The target is a polyketide cyclase/dehydrase/lipid transport protein from Actinomycetes, or possibly one domain of it. The site spans strands, loops and helical segments, and the binder is a 112-residue nanobody.

Target sequence: MSTPLFEVSAPISAPAAEVAPRVLRVAPGPVGPDNVGIIAAGEARAGRVVSGGPDRFDIHAGGQHLLYVDVDRDTNTIGIQGHWWYRGTYTVVPEATGSRLVHRVYNVAERLRWGVPLANRMFIGYRAHLQESVDALAKALYS

Starting nanobody: EVQLVESGGGLVQAGGSLRLSCVASGIDLGIGELAWYRQPPGNERDWVATIFHKNAIYADSVKGRFTVSRDNAKNTLYLQMNSLEPEDTATYYCWDEFFQIWGQGTLVTVSS

The two are predicted to dock like this:
Amino acid sequence: MSTPLFEVSAPISAPAAEVAPRVLRVAPGPVGPDNVGIIAAGEARAGRVVSGGPDRFDIHAGGQHLLYVDVDRDTNTIGIQGHWWYRGTYTVVPEATGSRLVHRVYNVAERLRWGVPLANRMFIGYRAHLQESVDALAKALYS
Amino acid sequence: EVQLVESGGGLVQAGGSLRLSCVASGIDLGIGELAWYRQPPGNERDWVATIFHKNAIYADSVKGRFTVSRDNAKNTLYLQMNSLEPEDTATYYCWDEFFQIWGQGTLVTVSS
Repeated sequence: MSTPLFEVSAPISAPAAEVAPRVLRVAPGPVGPDNVGIIAAGEARAGRVVSGGPDRFDIHAGGQHLLYVDVDRDTNTIGIQGHWWYRGTYTVVPEATGSRLVHRVYNVAERLRWGVPLANRMFIGYRAHLQESVDALAKALYS
Repeated sequence: EVQLVESGGGLVQAGGSLRLSCVASGIDLGIGELAWYRQPPGNERDWVATIFHKNAIYADSVKGRFTVSRDNAKNTLYLQMNSLEPEDTATYYCWDEFFQIWGQGTLVTVSS
């Protein structure tokens, strides 16, 4: 696993043993709050379906493959991967007074496509965006 | 079903402007990189512009004349094309890099 491009985190006031099962909940069937909820909370759309398992899954909509999903229960980590460079992970880490949701973004590109470079200027402001997103997700998981 | 549908193409005189739209259904455009490509008649598909988050990069041939933007609430990617030249004549495609999905294309013809 390479060094992440970005790492952000937010605290959760519930213990990791309570939080991790919700974050890592992936099973064949429709995407929703109780199935890959980490990606469904904001913009869930009808027709997204999970297949595969027990630790590696695919998400389709209308026959179109959209995402790879992987779960590592030993590290309380769920990974979401697109078709080119993007891989995002979410890890639930225990803390003395609750837990922490850690989000990491990796560049997993094997090759450059169509000559579009992954340039530093394309990431200006992106870390702040990721922090806002993980803050919102942590709150949505435990209101 | 998952689709990207471009619109806004047409015939325009040199020096004119057009705004292309790419509306997504079945996916959320806000996740990853979005791009515009164009294919001139009888030629290969060329990169035009890419947007990721709030930042955009452009091919040298369109820099200063074209602006890419997106509206996440409308699930739509835009390409504002100003100061159009006959060399901009092409079928324009939107591309979602995260999902690896092409649109069907919209034809732009720039007459002299």

All structures and outcomes here are computed, and none is confirmed by experiment. Numbering runs sequentially along each chain and follows no antibody scheme. Each trial edits the baseline, the best nanobody so far. The first baseline has no reliable placement on the target.

## Trial 1: CDR1 and CDR3

What is I27S+F99Y likely to do to predicted binding? Likely enhance it, and both edits carry forward. The nanobody now settles into place, with Y99 resting on target L66 and hydrogen bonding through its backbone to target H83. S27 only grazes target R48 and L66. This trial alone cannot separate the two edits.

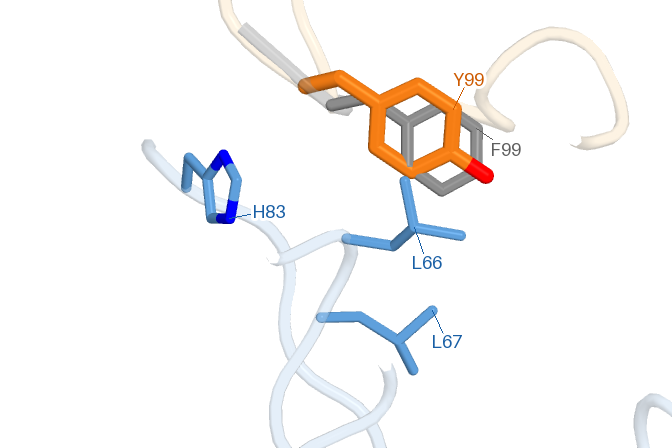
F99Y, with the old side chain gray, the new one orange, and target L66, L67 and H83 blue. Throughout, dashed lines are the polar contacts of just the one model drawn; a bond that most other predictions lack is treated as absent in the text.

## Trial 2: CDR3

How is E97Y+Y99F predicted to fare against the baseline? Far worse, with no dependable pose. E97 lies against target W84 and W85 and hydrogen bonds to W85, an arrangement that a bulky, neutral tyrosine may not reproduce. Y99F also removes a hydroxyl, so either edit could be responsible.

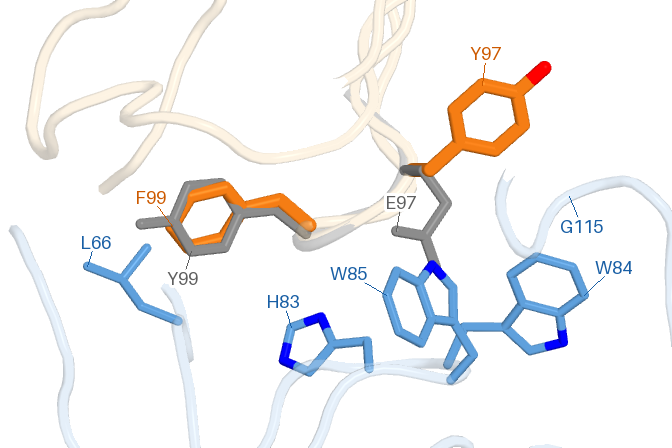
E97Y+Y99F laid onto the baseline pose, with target L66, H83, W84 and W85.

## Trial 3: CDR1 and CDR2

Is S27D+F52H predicted to be the better binder? No, far worse, and its placement becomes uncertain. F52 nestles among target W85, P117, M122, F123 and Y126, a nonpolar patch that probably suits polar histidine less well. The new charge at binder position 27 may also contribute.

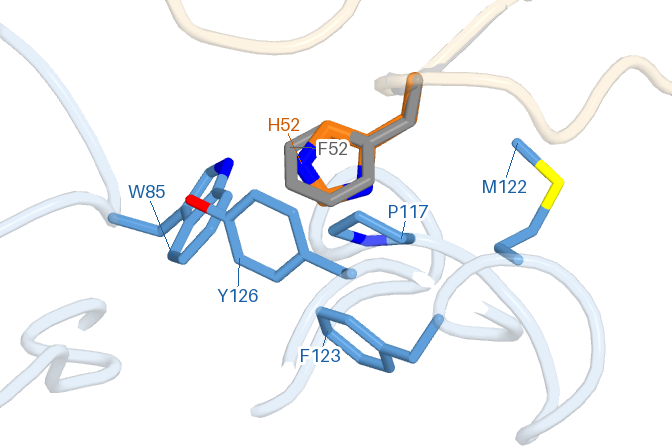
F52H laid onto the baseline pose, with target W85, P117, M122, F123 and Y126.

## Trial 4: CDR1 and CDR2

Is S27I+N55W a predicted upgrade? No, a large downgrade, with no settled pose. N55 touches target M122 and hydrogen bonds to the target backbone at M122 and I124. Tryptophan replaces that compact amide with a large ring system, while S27I enlarges a residue that makes little contact.

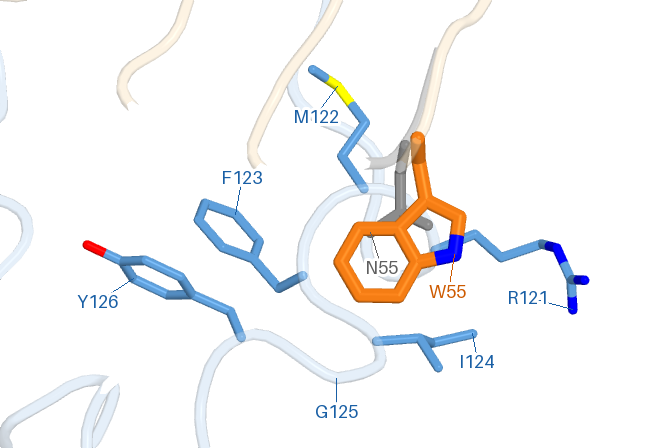
N55W beside target R121 through Y126.

## Trial 5: CDR1

What is the expected affinity change for S27I alone? An increase, making this the baseline. Where serine only skims the target, the restored isoleucine packs against target L66, a natural hydrophobic pairing. The design now differs from the start only by F99Y, which isolates that edit as helpful. The result also points to N55W as the harmful edit in trial 4.

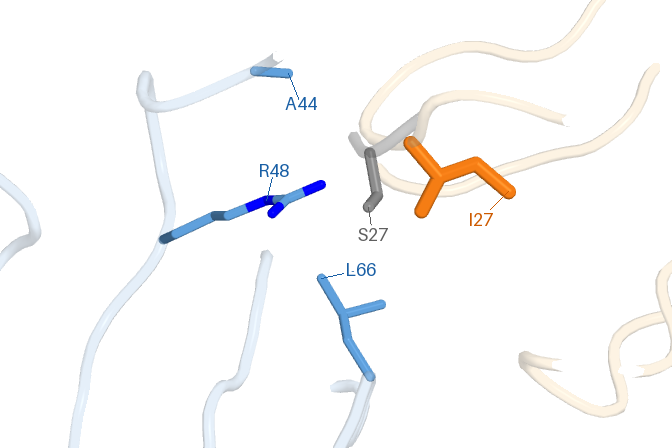
S27I beside target A44, R48 and L66.

## Trial 6: CDR1 and CDR3

Which way is E33L+Q100N predicted to shift affinity? Sharply upward, and both edits are kept. E33 contacts target P117, whereas L33 reaches target W84, W85, L118 and M122. Trading a charge for a hydrocarbon plausibly suits this greasy surface, though the edits are not tested apart. N100, like Q100, leans on target H83.

Elsewhere, binder W47 and I57 replace F52 against target P117, F98 gains a backbone hydrogen bond to target H83, and N55 lets go of target R121.

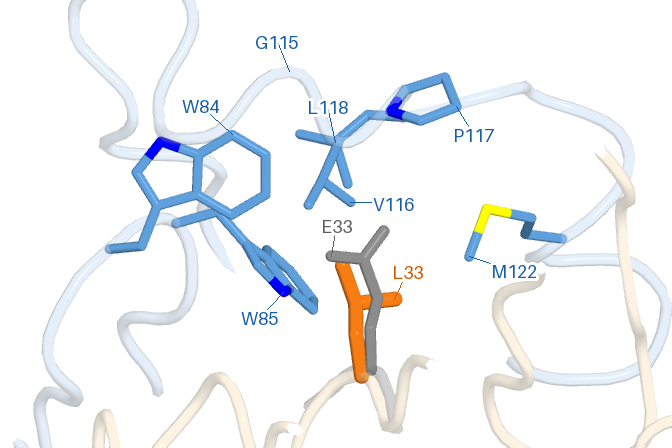
E33L among target W84, W85, P117, L118 and M122.

## Trial 7: CDR2

What is F52H+N55M likely to do to predicted binding? Likely diminish it greatly, leaving no reliable pose. Histidine again puts a polar ring where F52 meets the target's aromatic patch. Methionine cannot replace the hydrogen bonds from N55 to target M122 and I124. Either loss may matter.

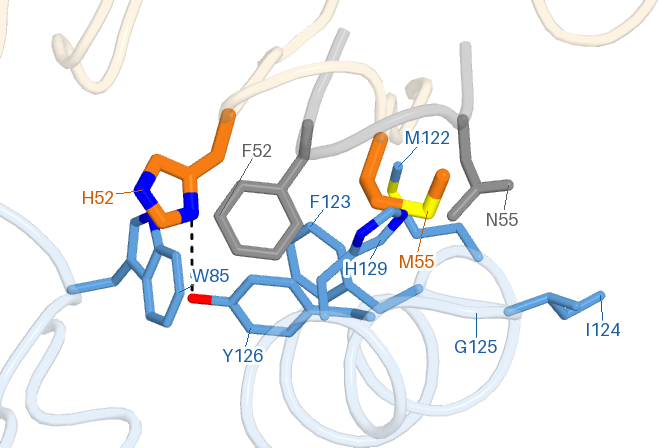
F52H+N55M with target W85, M122, F123, I124 and Y126.

## Trial 8: CDR2 and CDR3

How is N55R+Y99S expected to fare against the baseline? Much worse, with no clear placement. Arginine may be too long to meet the target backbone as N55 does, and serine lacks the ring that Y99 lays on target L66.

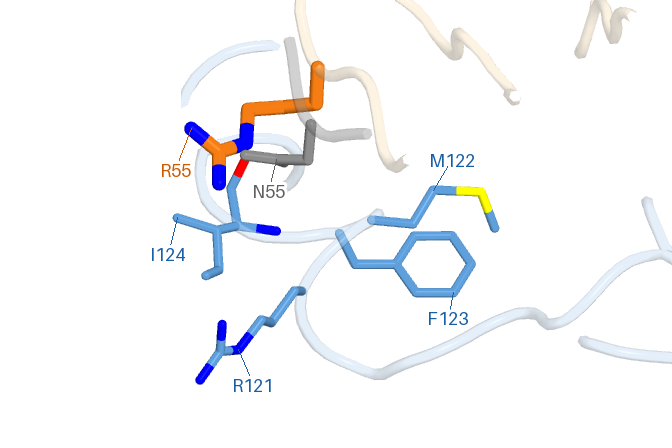
N55R beside target R121, M122, F123 and I124.

## Trial 9: CDR1

Is G26K predicted to be the better binder? No, it is comparable, so the baseline stands. G26 has no consistent target contact, and lysine merely brushes target R45 and R48. The like charges probably meet too loosely to matter.

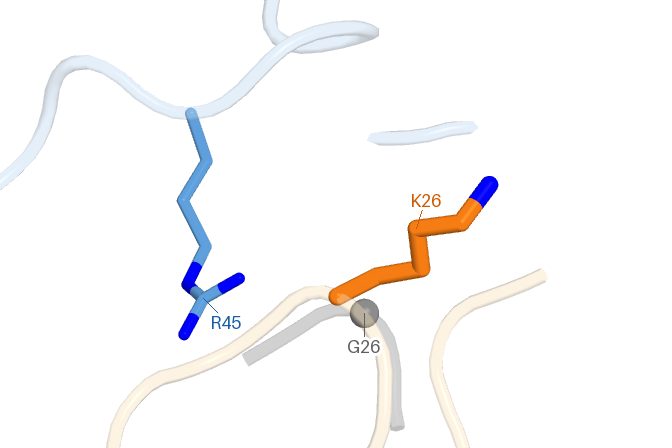
G26K near target R45.

## Trial 10: CDR3

Is E97K+Y99V a predicted upgrade? No, a steep downgrade, and the pose becomes unreliable. Lysine reverses the charge of E97 and cannot accept its hydrogen bonds from the side chain and backbone of target W85. Valine also offers target L66 less surface than tyrosine, so the cause may be shared.

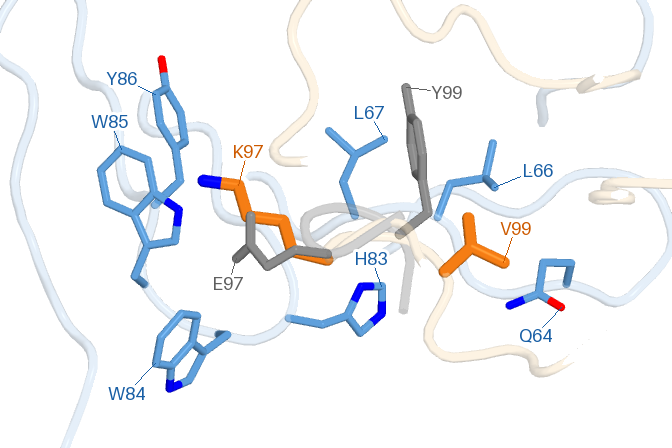
E97K+Y99V laid onto the baseline pose, with target L66, H83, W84 and W85.

## Trial 11: CDR1

What is the expected affinity change for G26L? None to speak of, and glycine stays. Leucine adds only glancing contact with target R45, A46 and R48. With both charged and nonpolar replacements tolerated, this position appears peripheral.

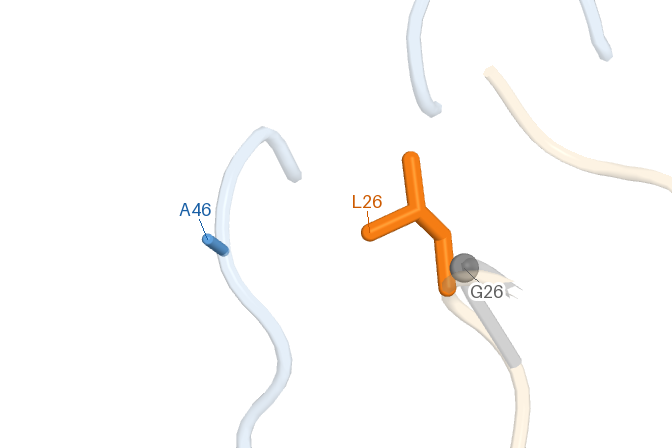
G26L near target A46.

## Trial 12: CDR2 and CDR3

Which way is T50I+N100R predicted to shift affinity? Steeply downward. T50 sits against target M122, but I50 hardly reaches it, and binder L33 loses target W85. R100 keeps the contact that N100 makes with target H83. Added bulk or charge may disturb the fit, but these modest contact changes do not fully explain the drop.

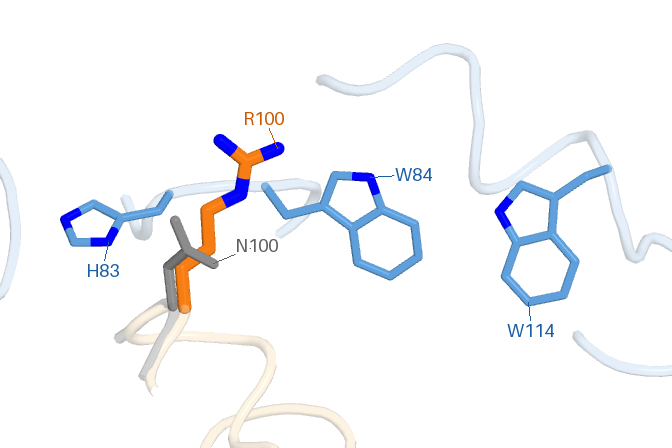
N100R with target H83, W84 and W114.

## Trial 13: CDR2 and CDR3

What is T50V+F98L likely to do to predicted binding? Likely enhance it, and both edits join the baseline. Binder position 50 swaps a hydroxyl for a methyl and shifts its contact from target M122 to V116. L98 gives up target Q81 and G82 but retains L67, Y86 and the backbone-to-backbone hydrogen bond with H83.

Binder W47 gains a hydrogen bond to the backbone of target G115, and Y99 reaches target L67. Meanwhile binder V2 loses target L66, and L33 loses target W84 and W85. A better nonpolar fit is plausible, though neither edit can be credited alone.

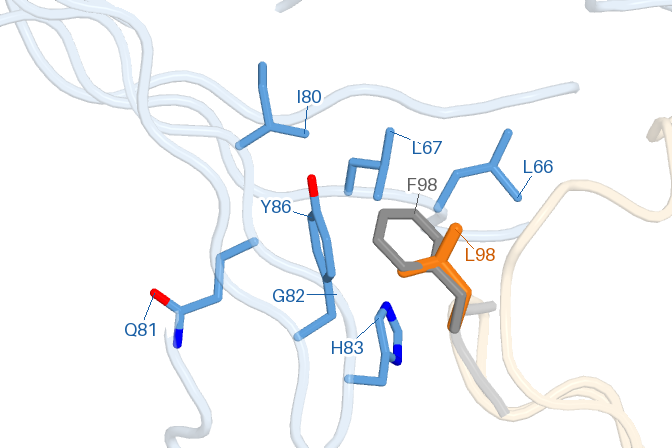
F98L with target L67, Q81, G82, H83 and Y86.

## Trial 14: CDR3

How is N100Y+I101A predicted to fare against the baseline? Far worse. Y100 keeps target H83, adds target W114 and makes a backbone hydrogen bond to target Q64. However, alanine gives up most of the packing of I101 on Q64, and binder Y99 loses its bond to H83. The new contacts apparently fail to compensate.

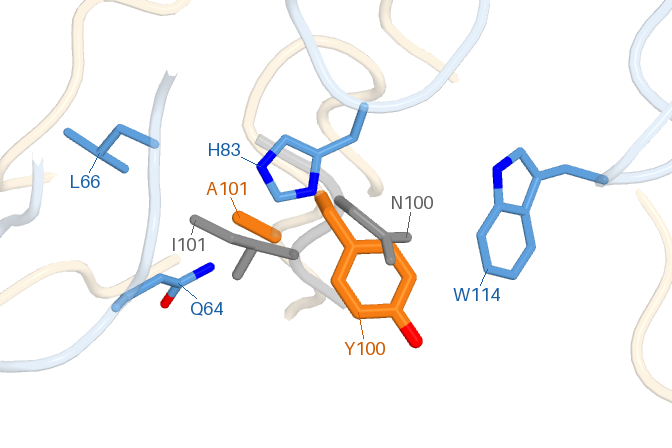
N100Y+I101A with target Q64, L66, H83 and W114.

## Trial 15: CDR2 and CDR3

Is F52I+N100G predicted to be the better binder? No, much worse. I52 retains target M122, F123 and Y126 but misses W85, and G100 scarcely meets target H83. Binder E97 gains a bond to the backbone of target W84, yet L33 loses target M122 and H53 loses its bond to target G125. Both smaller residues may leave the interface underfilled.

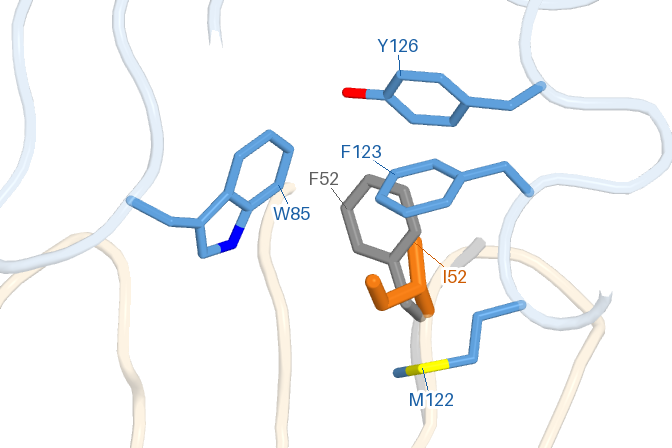
F52I with target W85, M122, F123 and Y126.

## Trial 16: CDR2 and CDR3

Is N55Y+L98A a predicted upgrade? No, a major downgrade, with no trustworthy pose. Tyrosine probably cannot match the bonds from N55 to the target backbone, while alanine removes most of the side chain that rests on target L67 and Y86.

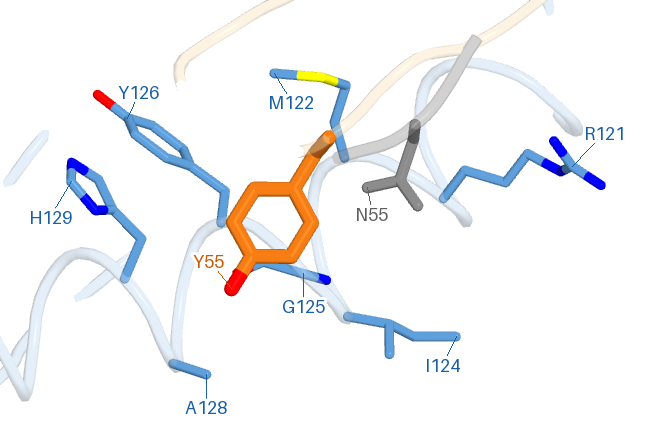
N55Y with target R121, M122, I124, G125 and Y126.

## What this target wants

The best predicted design comes from trial 13. It carries E33L+T50V+F98L+F99Y+Q100N, ranks far above the start and has a confidently modelled interface.

Final nanobody: EVQLVESGGGLVQAGGSLRLSCVASGIDLGIGLLAWYRQPPGNERDWVAVIFHKNAIYADSVKGRFTVSRDNAKNTLYLQMNSLEPEDTATYYCWDELYNIWGQGTLVTVSS

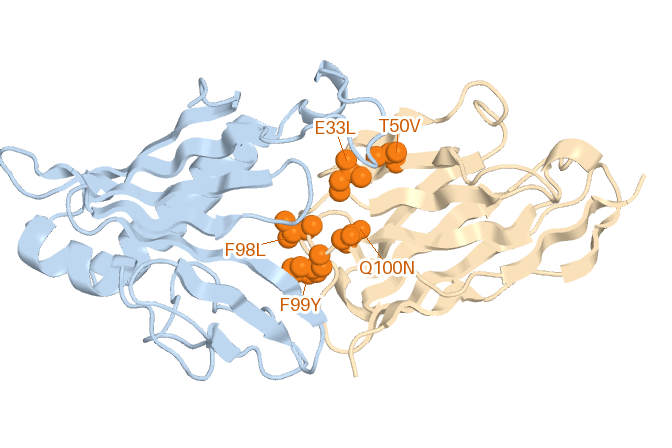
The final complex, with the target pale blue, the binder pale orange and side chains that differ from the start as orange spheres.

In CDR3, the predictions favor E97 hydrogen bonding to target W85, leucine at 98 against target L67 and Y86, and tyrosine at 99 over target L66, with the loop's backbone bonded to target H83. Beside them, compact N100 meets H83, and I101 covers target Q64.

In CDR2, they favor aromatic F52 in the target's W85, M122, F123 and Y126 patch, and the small amide of N55 against the target backbone. Aliphatic side chains complete the preferred surface, with binder I27, L33 and V50 on target L66, M122 and V116 respectively. Binder position 26 seems to offer little.

The predictions argue against tryptophan at binder position 55. They also disfavor designs that put other large residues there, replace F52 or E97, sharply shrink positions 98 to 101, or put bulk at 100, although those warnings rest on paired edits.